The target is the DNA mismatch endonuclease Vsr from Cryptobacteroides, a member of a family that nicks DNA beside T:G mismatches. The binder is a small protein of 65 residues: one helix, then a set of strands joined by loops. Everything said here about poses and binding comes out of structure prediction; none of it has been measured.

Target: MADRMTKEQRHKCMSHIRSKDTRPELLVRKALFAAGFRFRVNVSSLPGTPDIVLRKYNTAIFVNGCFWHGHPGCRLYTIPKSNTRFWQEKVEKNKRRDAAVALRLEARGWNVITVWECSLDSSHRQDTIASLVLQIRGNGRKARLESAERRERLAAARKEAADRRVRRSDLEEEISKIYDIPARIRRASVADGDPIPYGQDDYDDSASD

Starting design: MSERFKRQLKAIREFLGDDGDVFVVFEDDDFLIAVSSDDRYAFVLNSDGTVRVVDVNGKLVKVLR

Here is the predicted structure of the unmutated complex.
Amino acid sequence: MADRMTKEQRHKCMSHIRSKDTRPELLVRKALFAAGFRFRVNVSSLPGTPDIVLRKYNTAIFVNGCFWHGHPGCRLYTIPKSNTRFWQEKVEKNKRRDAAVALRLEARGWNVITVWECSLDSSHRQDTIASLVLQIRGNGRKARLESAERRERLAAARKEAADRRVRRSDLEEEISKIYDIPARIRRASVADGDPIPYGQDDYDDSASD
Amino acid sequence: MSERFKRQLKAIREFLGDDGDVFVVFEDDDFLIAVSSDDRYAFVLNSDGTVRVVDVNGKLVKVLR
Repeated sequence: MADRMTKEQRHKCMSHIRSKDTRPELLVRKALFAAGFRFRVNVSSLPGTPDIVLRKYNTAIFVNGCFWHGHPGCRLYTIPKSNTRFWQEKVEKNKRRDAAVALRLEARGWNVITVWECSLDSSHRQDTIASLVLQIRGNGRKARLESAERRERLAAARKEAADRRVRRSDLEEEISKIYDIPARIRRASVADGDPIPYGQDDYDDSASD
Repeated sequence: MSERFKRQLKAIREFLGDDGDVFVVFEDDDFLIAVSSDDRYAFVLNSDGTVRVVDVNGKLVKVLR
């Protein structure tokens, strides 16, 4: 019977998505901000100058005009009758650049999301934003898992290196005993008893028989 | 919490199963978005009482009532 849904907070303090917002990238920014995301915009230091960058989620988002970027099968992508070859070549060049930019970002470890302007019309925008939220959250979870794995590998490597140094030091000490140990060994102020296992005496019980 | 919202949450729980959990991530006057805790589904809760189930690829999986 228990309702397993998390208690949601009904905070109507966030602005809502309005049908009158006509700029695709602004619509996406407002929706993501209202959903609690924080991000940078138009980041020129990254390939392609992504419209939205969520570093916490290792995600770069491009909001593309369907004509300019040649959205396949889209009603908003219609080559003009005048100068048709020019426009075809222009759009194909843009598409090749888009693909190269995505590959460069992915090679640096970024997750790249493309949002087409047609997916933001009034009949689709709700689903599009819902899908964006899912993708961004999933990207963030993946990044956290990868970071945790990397930390585990570094810790294991440091332990292994420390263990190797101990073994090497032990070996060097044994070799010194063979080749270069004086007949008497000077001791520090530990007066003898030997710094060795302080209280290693349980081992002489073979005399108790 | 309104009766419509309670019914929508019940439908979402039935879709996800006994262990399903969701978080509300967006709300305005016209609709509300929740996501499953495993990030596999998003739910668009409309004022007409329907819930659209959307996957990570933006595909409509189902409409709940």

How does the starting design sit? Its strands lie against two helical stretches of the target, one around A31 and A34, the other running from R125 to R141. Greasy binder residues cover the middle: F26 rests on the target's I17 and A34, I33 on I129 and A130, V35 on L134 and R137, A42 on A130 and L134. Charges work at the edges, where the binder's D39 forms salt bridges with the target's R137 and R141, and its R52 pairs with the target's D127. V56 and G58 add backbone hydrogen bonds to S131. This is the first running best.

## Histidine at positions 9 and 54

What happens if L becomes H at position 9, in the helix, and V becomes H at position 54, on strand 4? L9 has no steady contact with the target, while V54 rests against the target's D127.

The pair is predicted to weaken binding severely, so the running best stays. The model no longer settles on a pose it trusts, and neither histidine can be assigned a contact. One plausible factor is that H54 puts a larger, more polar side chain where a compact greasy one sat, but the two mutations are not separated.

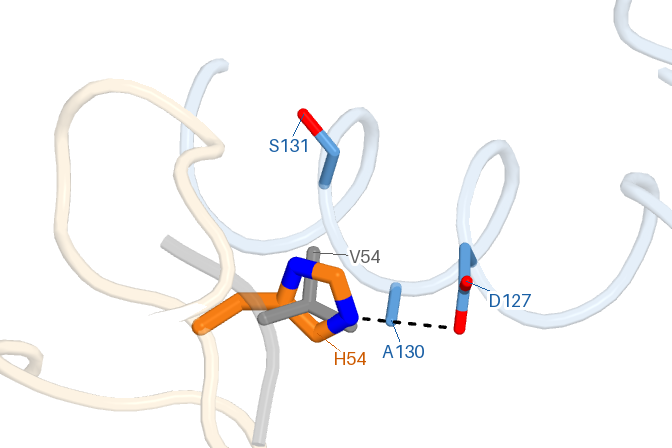
V to H at position 54, with the old side chain gray, the new one orange, and the target's D127, A130 and S131 blue. Here and below, any dashes link polar atoms that lie close in one sampled model; the text goes by what most predictions agree on, which may be fewer bonds.

## Positions 42 and 52, on neighboring ground

Can the interface take A to W at position 42, on strand 3, together with R to H at position 52, on strand 4? A42 nestles against the target's A130 and L134. R52 packs on D127 and forms a salt bridge with it.

Predicted affinity is far lower, and the design is dropped. Again no trustworthy pose emerges, so there are no new contacts to read. Tryptophan is much larger than alanine and may simply not fit beside A130 and L134; the change at R52 could share the blame.

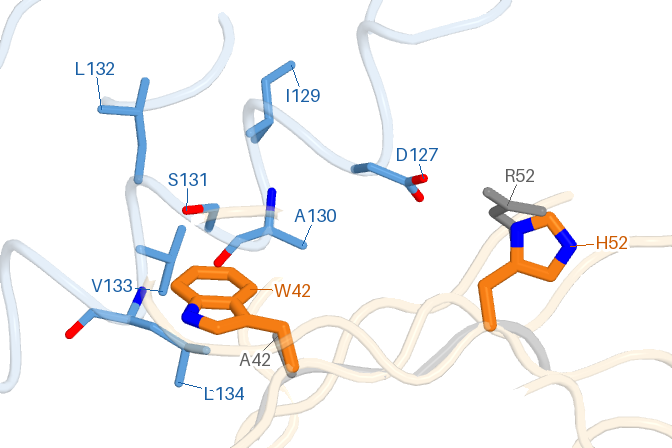
A to W at position 42 and R to H at position 52, laid onto the earlier design's pose, with the target's D127 and I129 to L134.

## Two loop aspartates

Do the loop acids D18 and D38 matter? This design carries D to H at position 18 and D to S at position 38. D18 has no steady contact, and D38 only grazes the target's R141.

It ranks about level with the running best, which is kept. H18 still touches nothing steadily and S38 still only grazes R141, though the pose moves somewhat. Side chains with so little contact probably have little to lose.

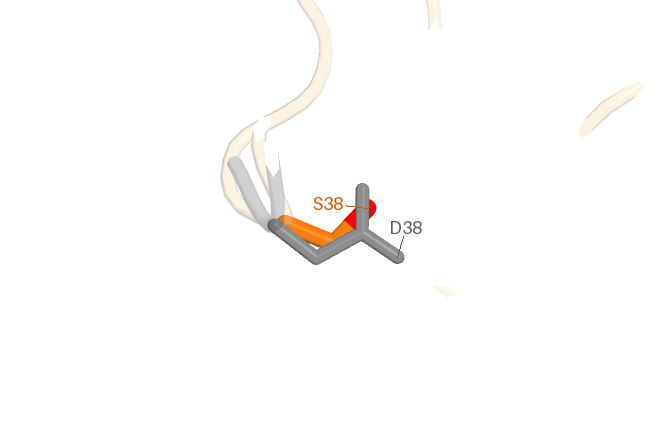
D to S at position 38, where no target residue is close enough to be drawn.

## Positions 20 and 25

What if G becomes I at position 20, in a loop, and V becomes A at position 25, on strand 1? G20 makes no steady contact; V25 packs on the target's V133.

This design ranks higher and becomes the running best. The pose shifts, I20 still makes no steady contact, and A25 keeps only light touches with A34, A35 and V133. Nearby, the binder's F26 now packs on the target's A31. A smaller side chain at 25 may let the strand settle differently, but the contacts do not prove it, and G20 to I may contribute.

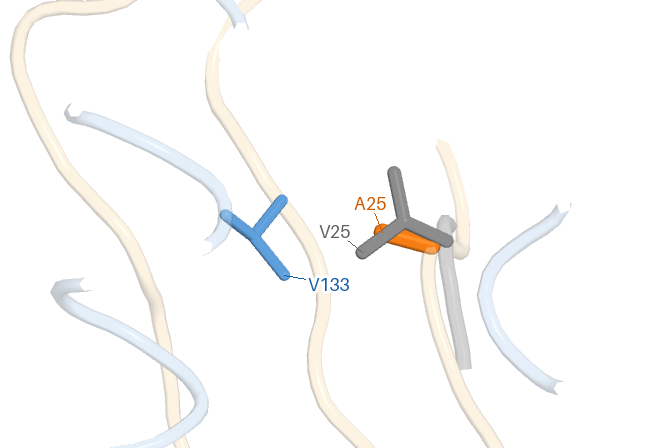
V to A at position 25, near the target's V133.

## A hydroxyl at 23, a lysine at 52

Is a cautious pair of swaps tolerated: F to Y at position 23, on strand 1, and R to K at position 52? F23 packs on the target's R137, and R52 holds its salt bridge with D127.

The design is predicted to impair binding greatly, and it is set aside. K52 keeps the salt bridge, yet Y23 loses its steady contact with R137. The added hydroxyl makes position 23 more polar, which may disturb its packing, although the lysine cannot be cleared.

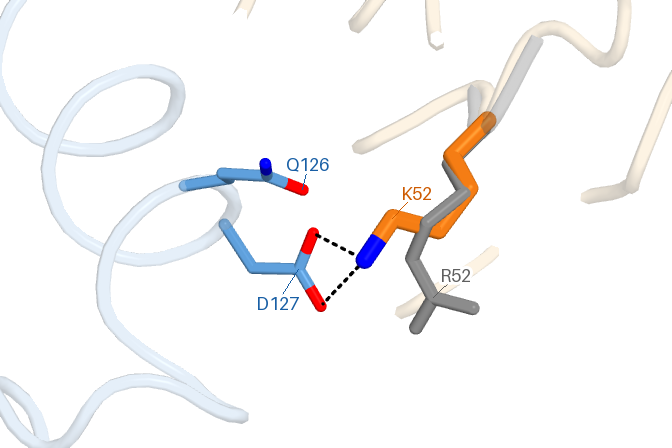
R to K at position 52, near the target's Q126 and D127.

## Charge at positions 39 and 52

Does a longer acid serve as well as a shorter one? D becomes E at position 39, in a loop, while R becomes Y at position 52. In the running best, D39 packs on and forms a salt bridge with the target's R137, and R52 pairs with D127.

Predicted affinity is much lower, so nothing changes in the running best. The model finds no dependable pose. E39 keeps the negative charge, but Y52 has no positive charge to offer D127, and that loss is a reasonable suspect, not a proven one.

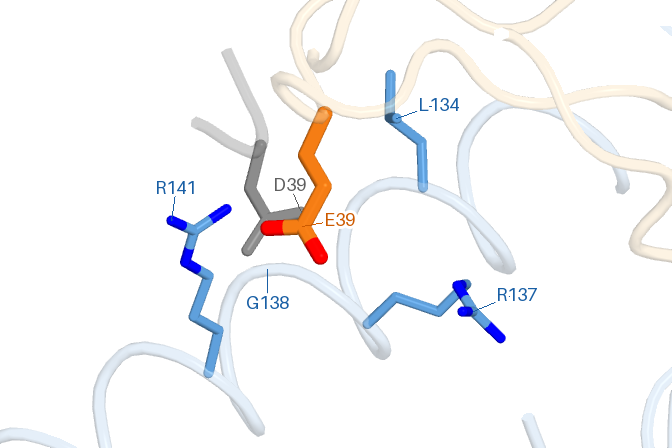
D to E at position 39, near the target's L134, R137, G138 and R141.

## Positions 58 and 63

What does a side chain add where there was none? G becomes N at position 58, in a loop, alongside V to I at position 63, on strand 5. G58 offers the target's S131 a backbone hydrogen bond; V63 makes no steady contact.

The pair is predicted to improve binding, and it becomes the running best. N58 keeps the backbone bond to S131, gains a hydrogen bond to T128 and packs on both residues. After a shift in pose, R52 packs on D127 again, D55 and V56 add backbone bonds to S131 and Q135, and F26 loses A31. A polar side chain plausibly suits the hydroxyls of T128 and S131, though V63 to I is not ruled out as a helper.

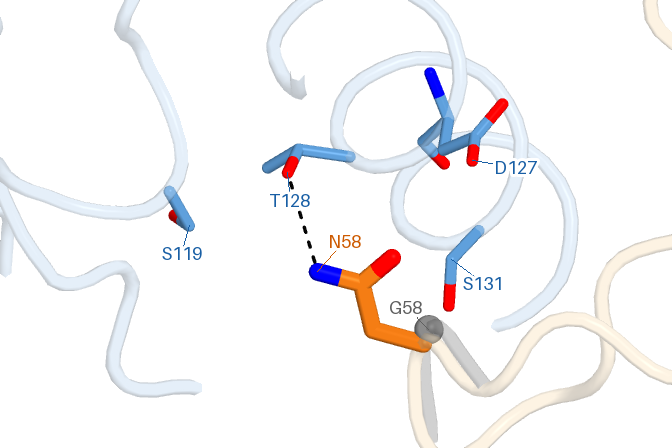
G to N at position 58, the old binder laid onto the new pose, with the target's S119, D127, T128 and S131.

## Positions 31 and 56

Could F to L at position 31, on strand 2, and V to Y at position 56, in a loop, reshape the greasy contacts? F31 packs on the target's Q126. V56 packs on L134 and makes backbone hydrogen bonds to S131 and Q135.

This design ranks lower and is not carried forward. Yet contacts grow: L31 reaches I129 as well as Q126, and Y56 keeps its backbone bonds while also packing on Q135. Leucine fills less space than phenylalanine, which may cost something at 31, but Y56 may matter too.

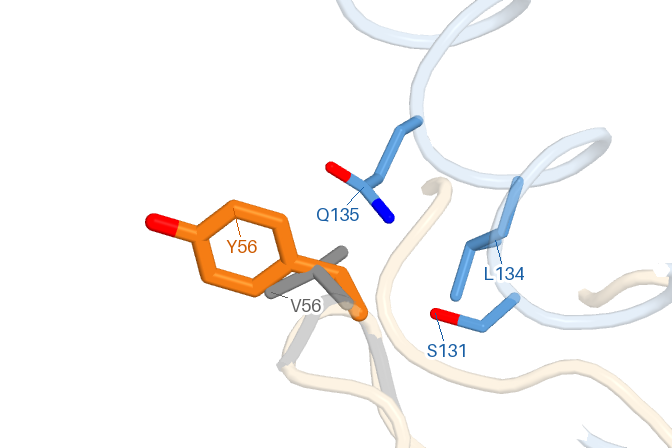
V to Y at position 56, near the target's S131, L134 and Q135.

## Position 31 beside position 44

How does F to L at position 31 fare with a different partner, V to I at position 44 on strand 3? Both F31 and V44 pack on the target's Q126.

Predicted affinity is lower, and the running best holds its place. L31 still packs on Q126, while I44 spreads onto Q126, D127 and A130; R52 loses its packing on D127. The loss of phenylalanine's bulk and ring is again a possible cause, since wider contact at 44 does not rescue the design.

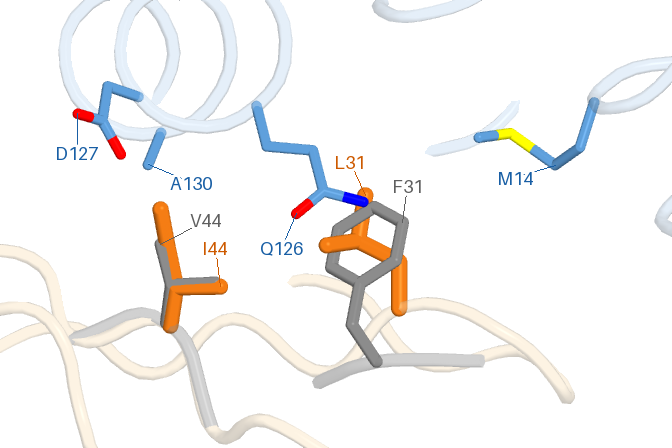
F to L at position 31 and V to I at position 44, the old binder laid onto the new pose, with the target's M14, Q126, D127 and A130.

## Positions 26 and 46

Does the alanine-lined part of the target need an aromatic ring facing it? F becomes I at position 26, on strand 1, and N becomes Q at position 46, on strand 3. F26 packs on the target's A34 and A35; N46 only brushes Q126.

The design is expected to help: it ranks higher and is now the running best. I26 packs on A31, A34 and A35, and Q46 has no steady contact. The pose shifts, F31 gains A31 and I129, and two contacts go, R52's packing on D127 and N58's on T128. A greasy side chain without a ring seems able to suit these small alanines, though N46 to Q came along with it.

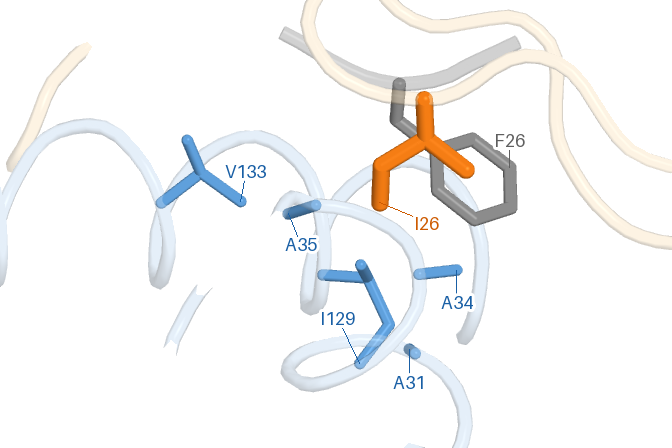
F to I at position 26, near the target's A31, A34, A35, I129 and V133.

## Positions 54 and 56

What if V becomes H at position 54 and V becomes A at position 56? V54 packs on the target's D127, and V56 makes backbone hydrogen bonds to S131 and Q135.

Predicted affinity drops steeply, and the design is rejected. H54 still packs on D127 and even gains a hydrogen bond to it, but A56 loses both backbone bonds and only skims L134. I26 lets go of A34, V35 of L134, and D55 of S131, while R52 packs on D127 and N58 gains a hydrogen bond to S131. The polar histidine may suit this spot poorly despite its new bond; the pair leaves that open.

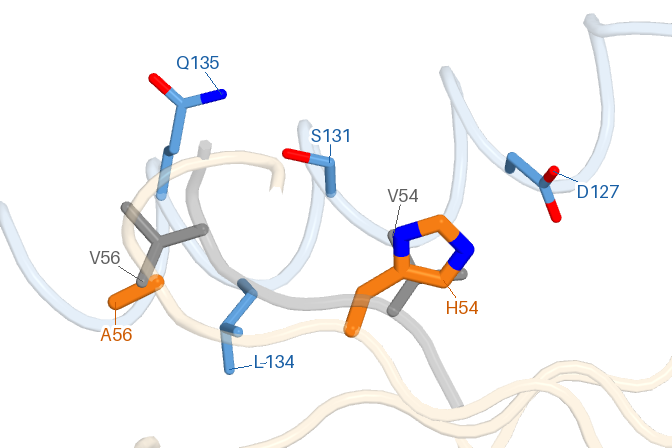
V to H at position 54 and V to A at position 56, near the target's D127, S131, L134 and Q135.

## Positions 40 and 42

Is there room for R to Y at position 40, in a loop, and A to V at position 42? R40 barely meets the target's L134, while A42 packs on A130 and L134.

The pair is predicted to weaken binding drastically, leaving the running best as it was. No reliable pose remains. Valine is only modestly larger than alanine, but even that may crowd A130 and L134; the tyrosine at 40 is an equally open possibility.

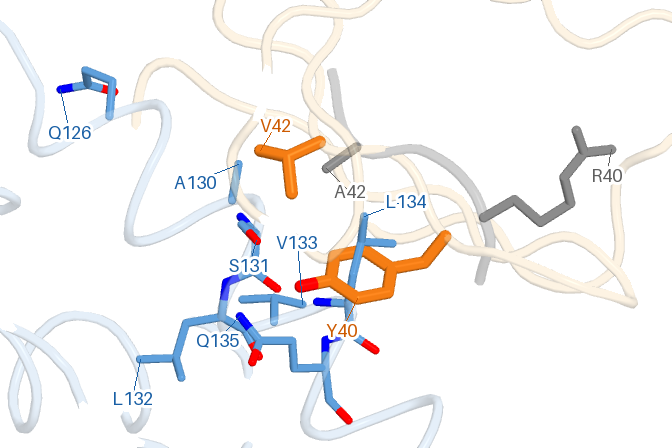
R to Y at position 40 and A to V at position 42, laid onto the earlier design's pose, with the target's Q126 and A130 to Q135.

## Position 40 beside position 52

What does a still larger ring do at position 40? R becomes W there, with R to K at position 52. R40 has its slight touch on the target's L134, and R52 its salt bridge with D127.

This design ranks far lower, so it goes no further. The model cannot place the complex with confidence. Both mutations alter an arginine, and trading R40's charge for a bulky ring may hurt, but nothing here tells the two apart.

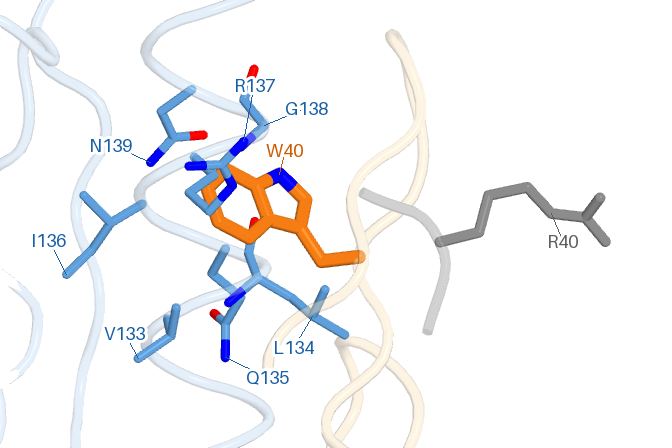
R to W at position 40, laid onto the earlier design's pose, with the target's V133 to N139.

## Positions 39 and 56

Can grease replace charge? D becomes L at position 39 and V becomes A at position 56. D39 packs on and forms salt bridges with the target's R137 and R141; V56 has its backbone bonds to S131 and Q135.

The predictions put it roughly level, and the running best is retained. L39 gives up the salt bridges but packs on L134, R137 and R141. A56 packs on L134 and keeps only the bond to Q135. Q46 gains a hydrogen bond to Q126 and R52 packs on D127, while F23 loses R137, I26 loses A34 and F31 loses A31. Greasy contact at 39 may offset the lost charge pairing.

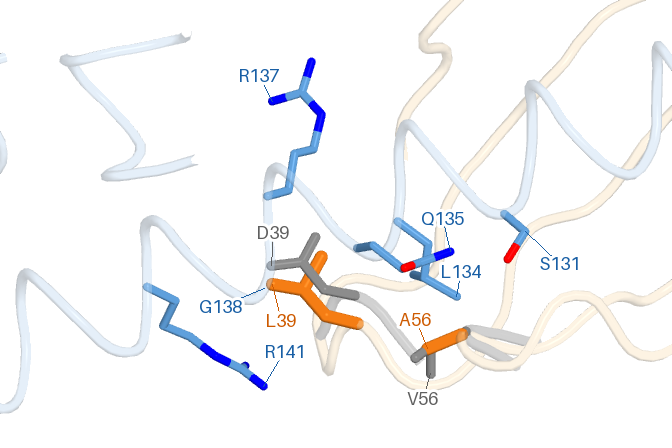
D to L at position 39 and V to A at position 56, near the target's S131, L134, Q135, R137, G138 and R141.

## Positions 26 and 38

Are isoleucine and leucine interchangeable at position 26? I becomes L there, with D to Y at position 38. I26 packs on the target's A31, A34 and A35, and D38 just grazes R141.

Predicted affinity is lower, and the running best is unchanged. L26 packs on the same three alanines, Y38 gains a backbone hydrogen bond to R141, and Q46 gains one to Q126. These contacts do not explain the decline. Leucine's different branching could matter, as could the tyrosine.

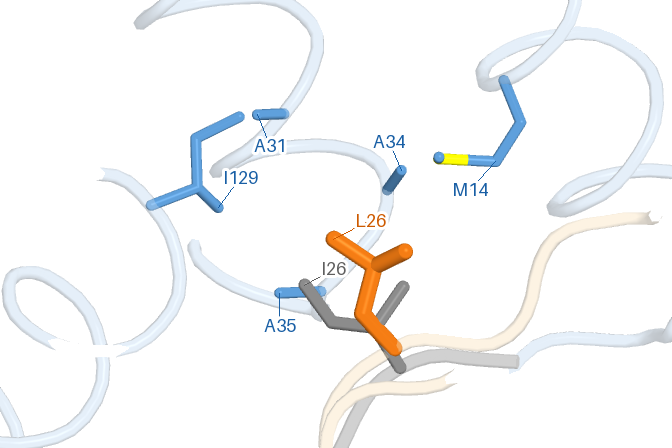
I to L at position 26, the old binder laid onto the new pose, with the target's M14, A31, A34, A35 and I129.

## Positions 39 and 53

What becomes of D to L at position 39 when its partner is V to I at position 53, on strand 4? D39 has its salt bridges with the target's R137 and R141; V53 has no steady contact.

The result is close to a tie, and the running best remains. L39 packs on L134, R137 and R141, and I53 still touches nothing steadily. R52 packs on D127 and V54 reaches A130 and S131, but F23, I26 and F31 lose R137, A34 and A31 respectively. Once more, greasy packing may compensate for missing charge.

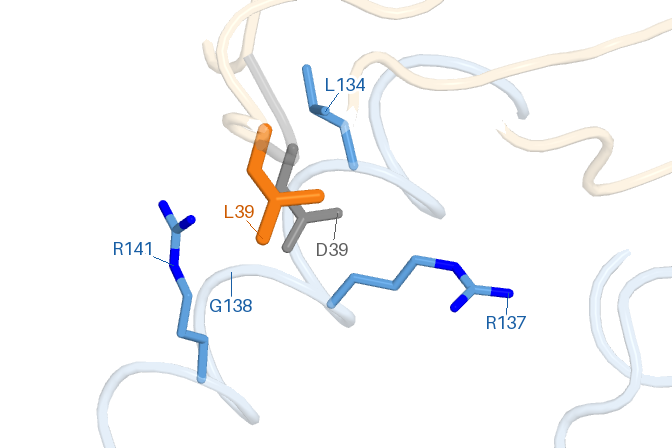
D to L at position 39, near the target's L134, R137, G138 and R141.

## Positions 52 and 55

What if R becomes Y at position 52 and D becomes S at position 55, in the loop that follows? R52 forms a salt bridge with the target's D127, and D55 gives S131 a backbone hydrogen bond.

The design is expected to hurt binding, and the running best stands. S55 keeps the backbone bond, but Y52 merely grazes D127. I26 and D28 now pack on M14, and D28 forms a salt bridge with R18, while F23, I26 and F31 lose R137, A34 and A31. Tyrosine cannot replace arginine's charge opposite D127, which probably contributes.

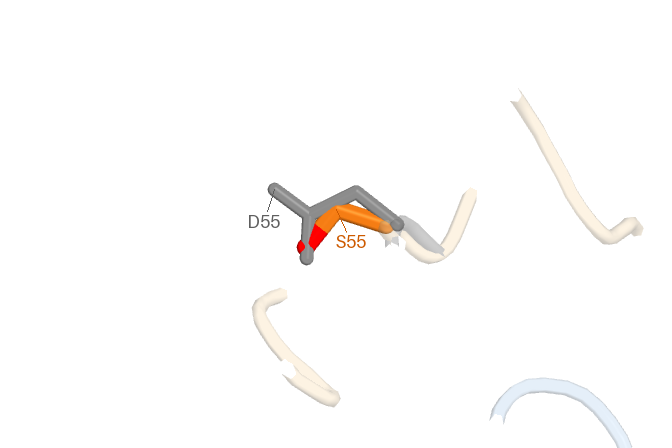
D to S at position 55, the old binder laid onto the new pose, with no target residue close enough to be drawn.

## The best design and what this target favors

The overall best is the running best that gained F26 to I and N46 to Q. It also carries G20 to I, V25 to A, G58 to N and V63 to I, and its predicted affinity is far higher than the starting design's.

Final design: MSERFKRQLKAIREFLGDDIDVFVAIEDDDFLIAVSSDDRYAFVLQSDGTVRVVDVNNKLVKILR

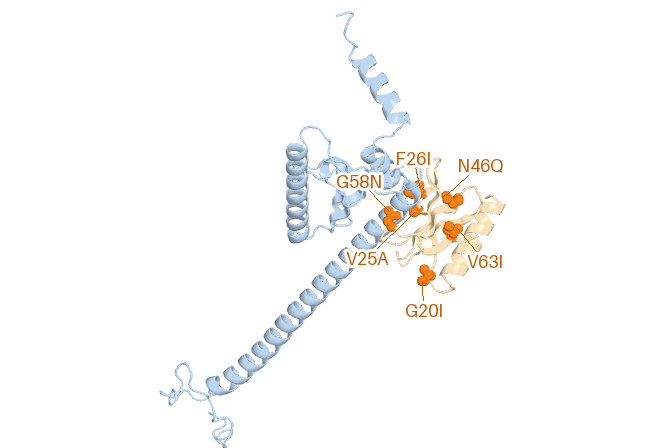
The whole final complex, target pale blue and binder pale orange, with the side chains that differ from the start as orange spheres.

What do the predictions favor? Along the middle, they favor compact, greasy side chains. I26 meets the target's A31, A34 and A35, and leucine there ranks lower, though with a partner mutation. I33 and V35 cover I129, A130 and L134, but were never varied. F31 is best left alone, since leucine ranks lower in both pairings. A42 appears to need to stay small: valine and tryptophan both fall far, each with a partner that may share the fault.

At the edges, charge and polarity matter. R52 faces D127, and every design replacing it ranks lower; even lysine, which can keep the salt bridge, appears only in designs that fall far. Position 39 is more forgiving, with aspartate and leucine ranking about level. N58 is a favored polar partner for T128 and S131, with some credit possibly due to V63 to I.

What is best avoided? The predictions speak against histidine at 54 and large rings at 40, though always in pairs. They also warn against counting contacts: several designs gain some and still rank lower.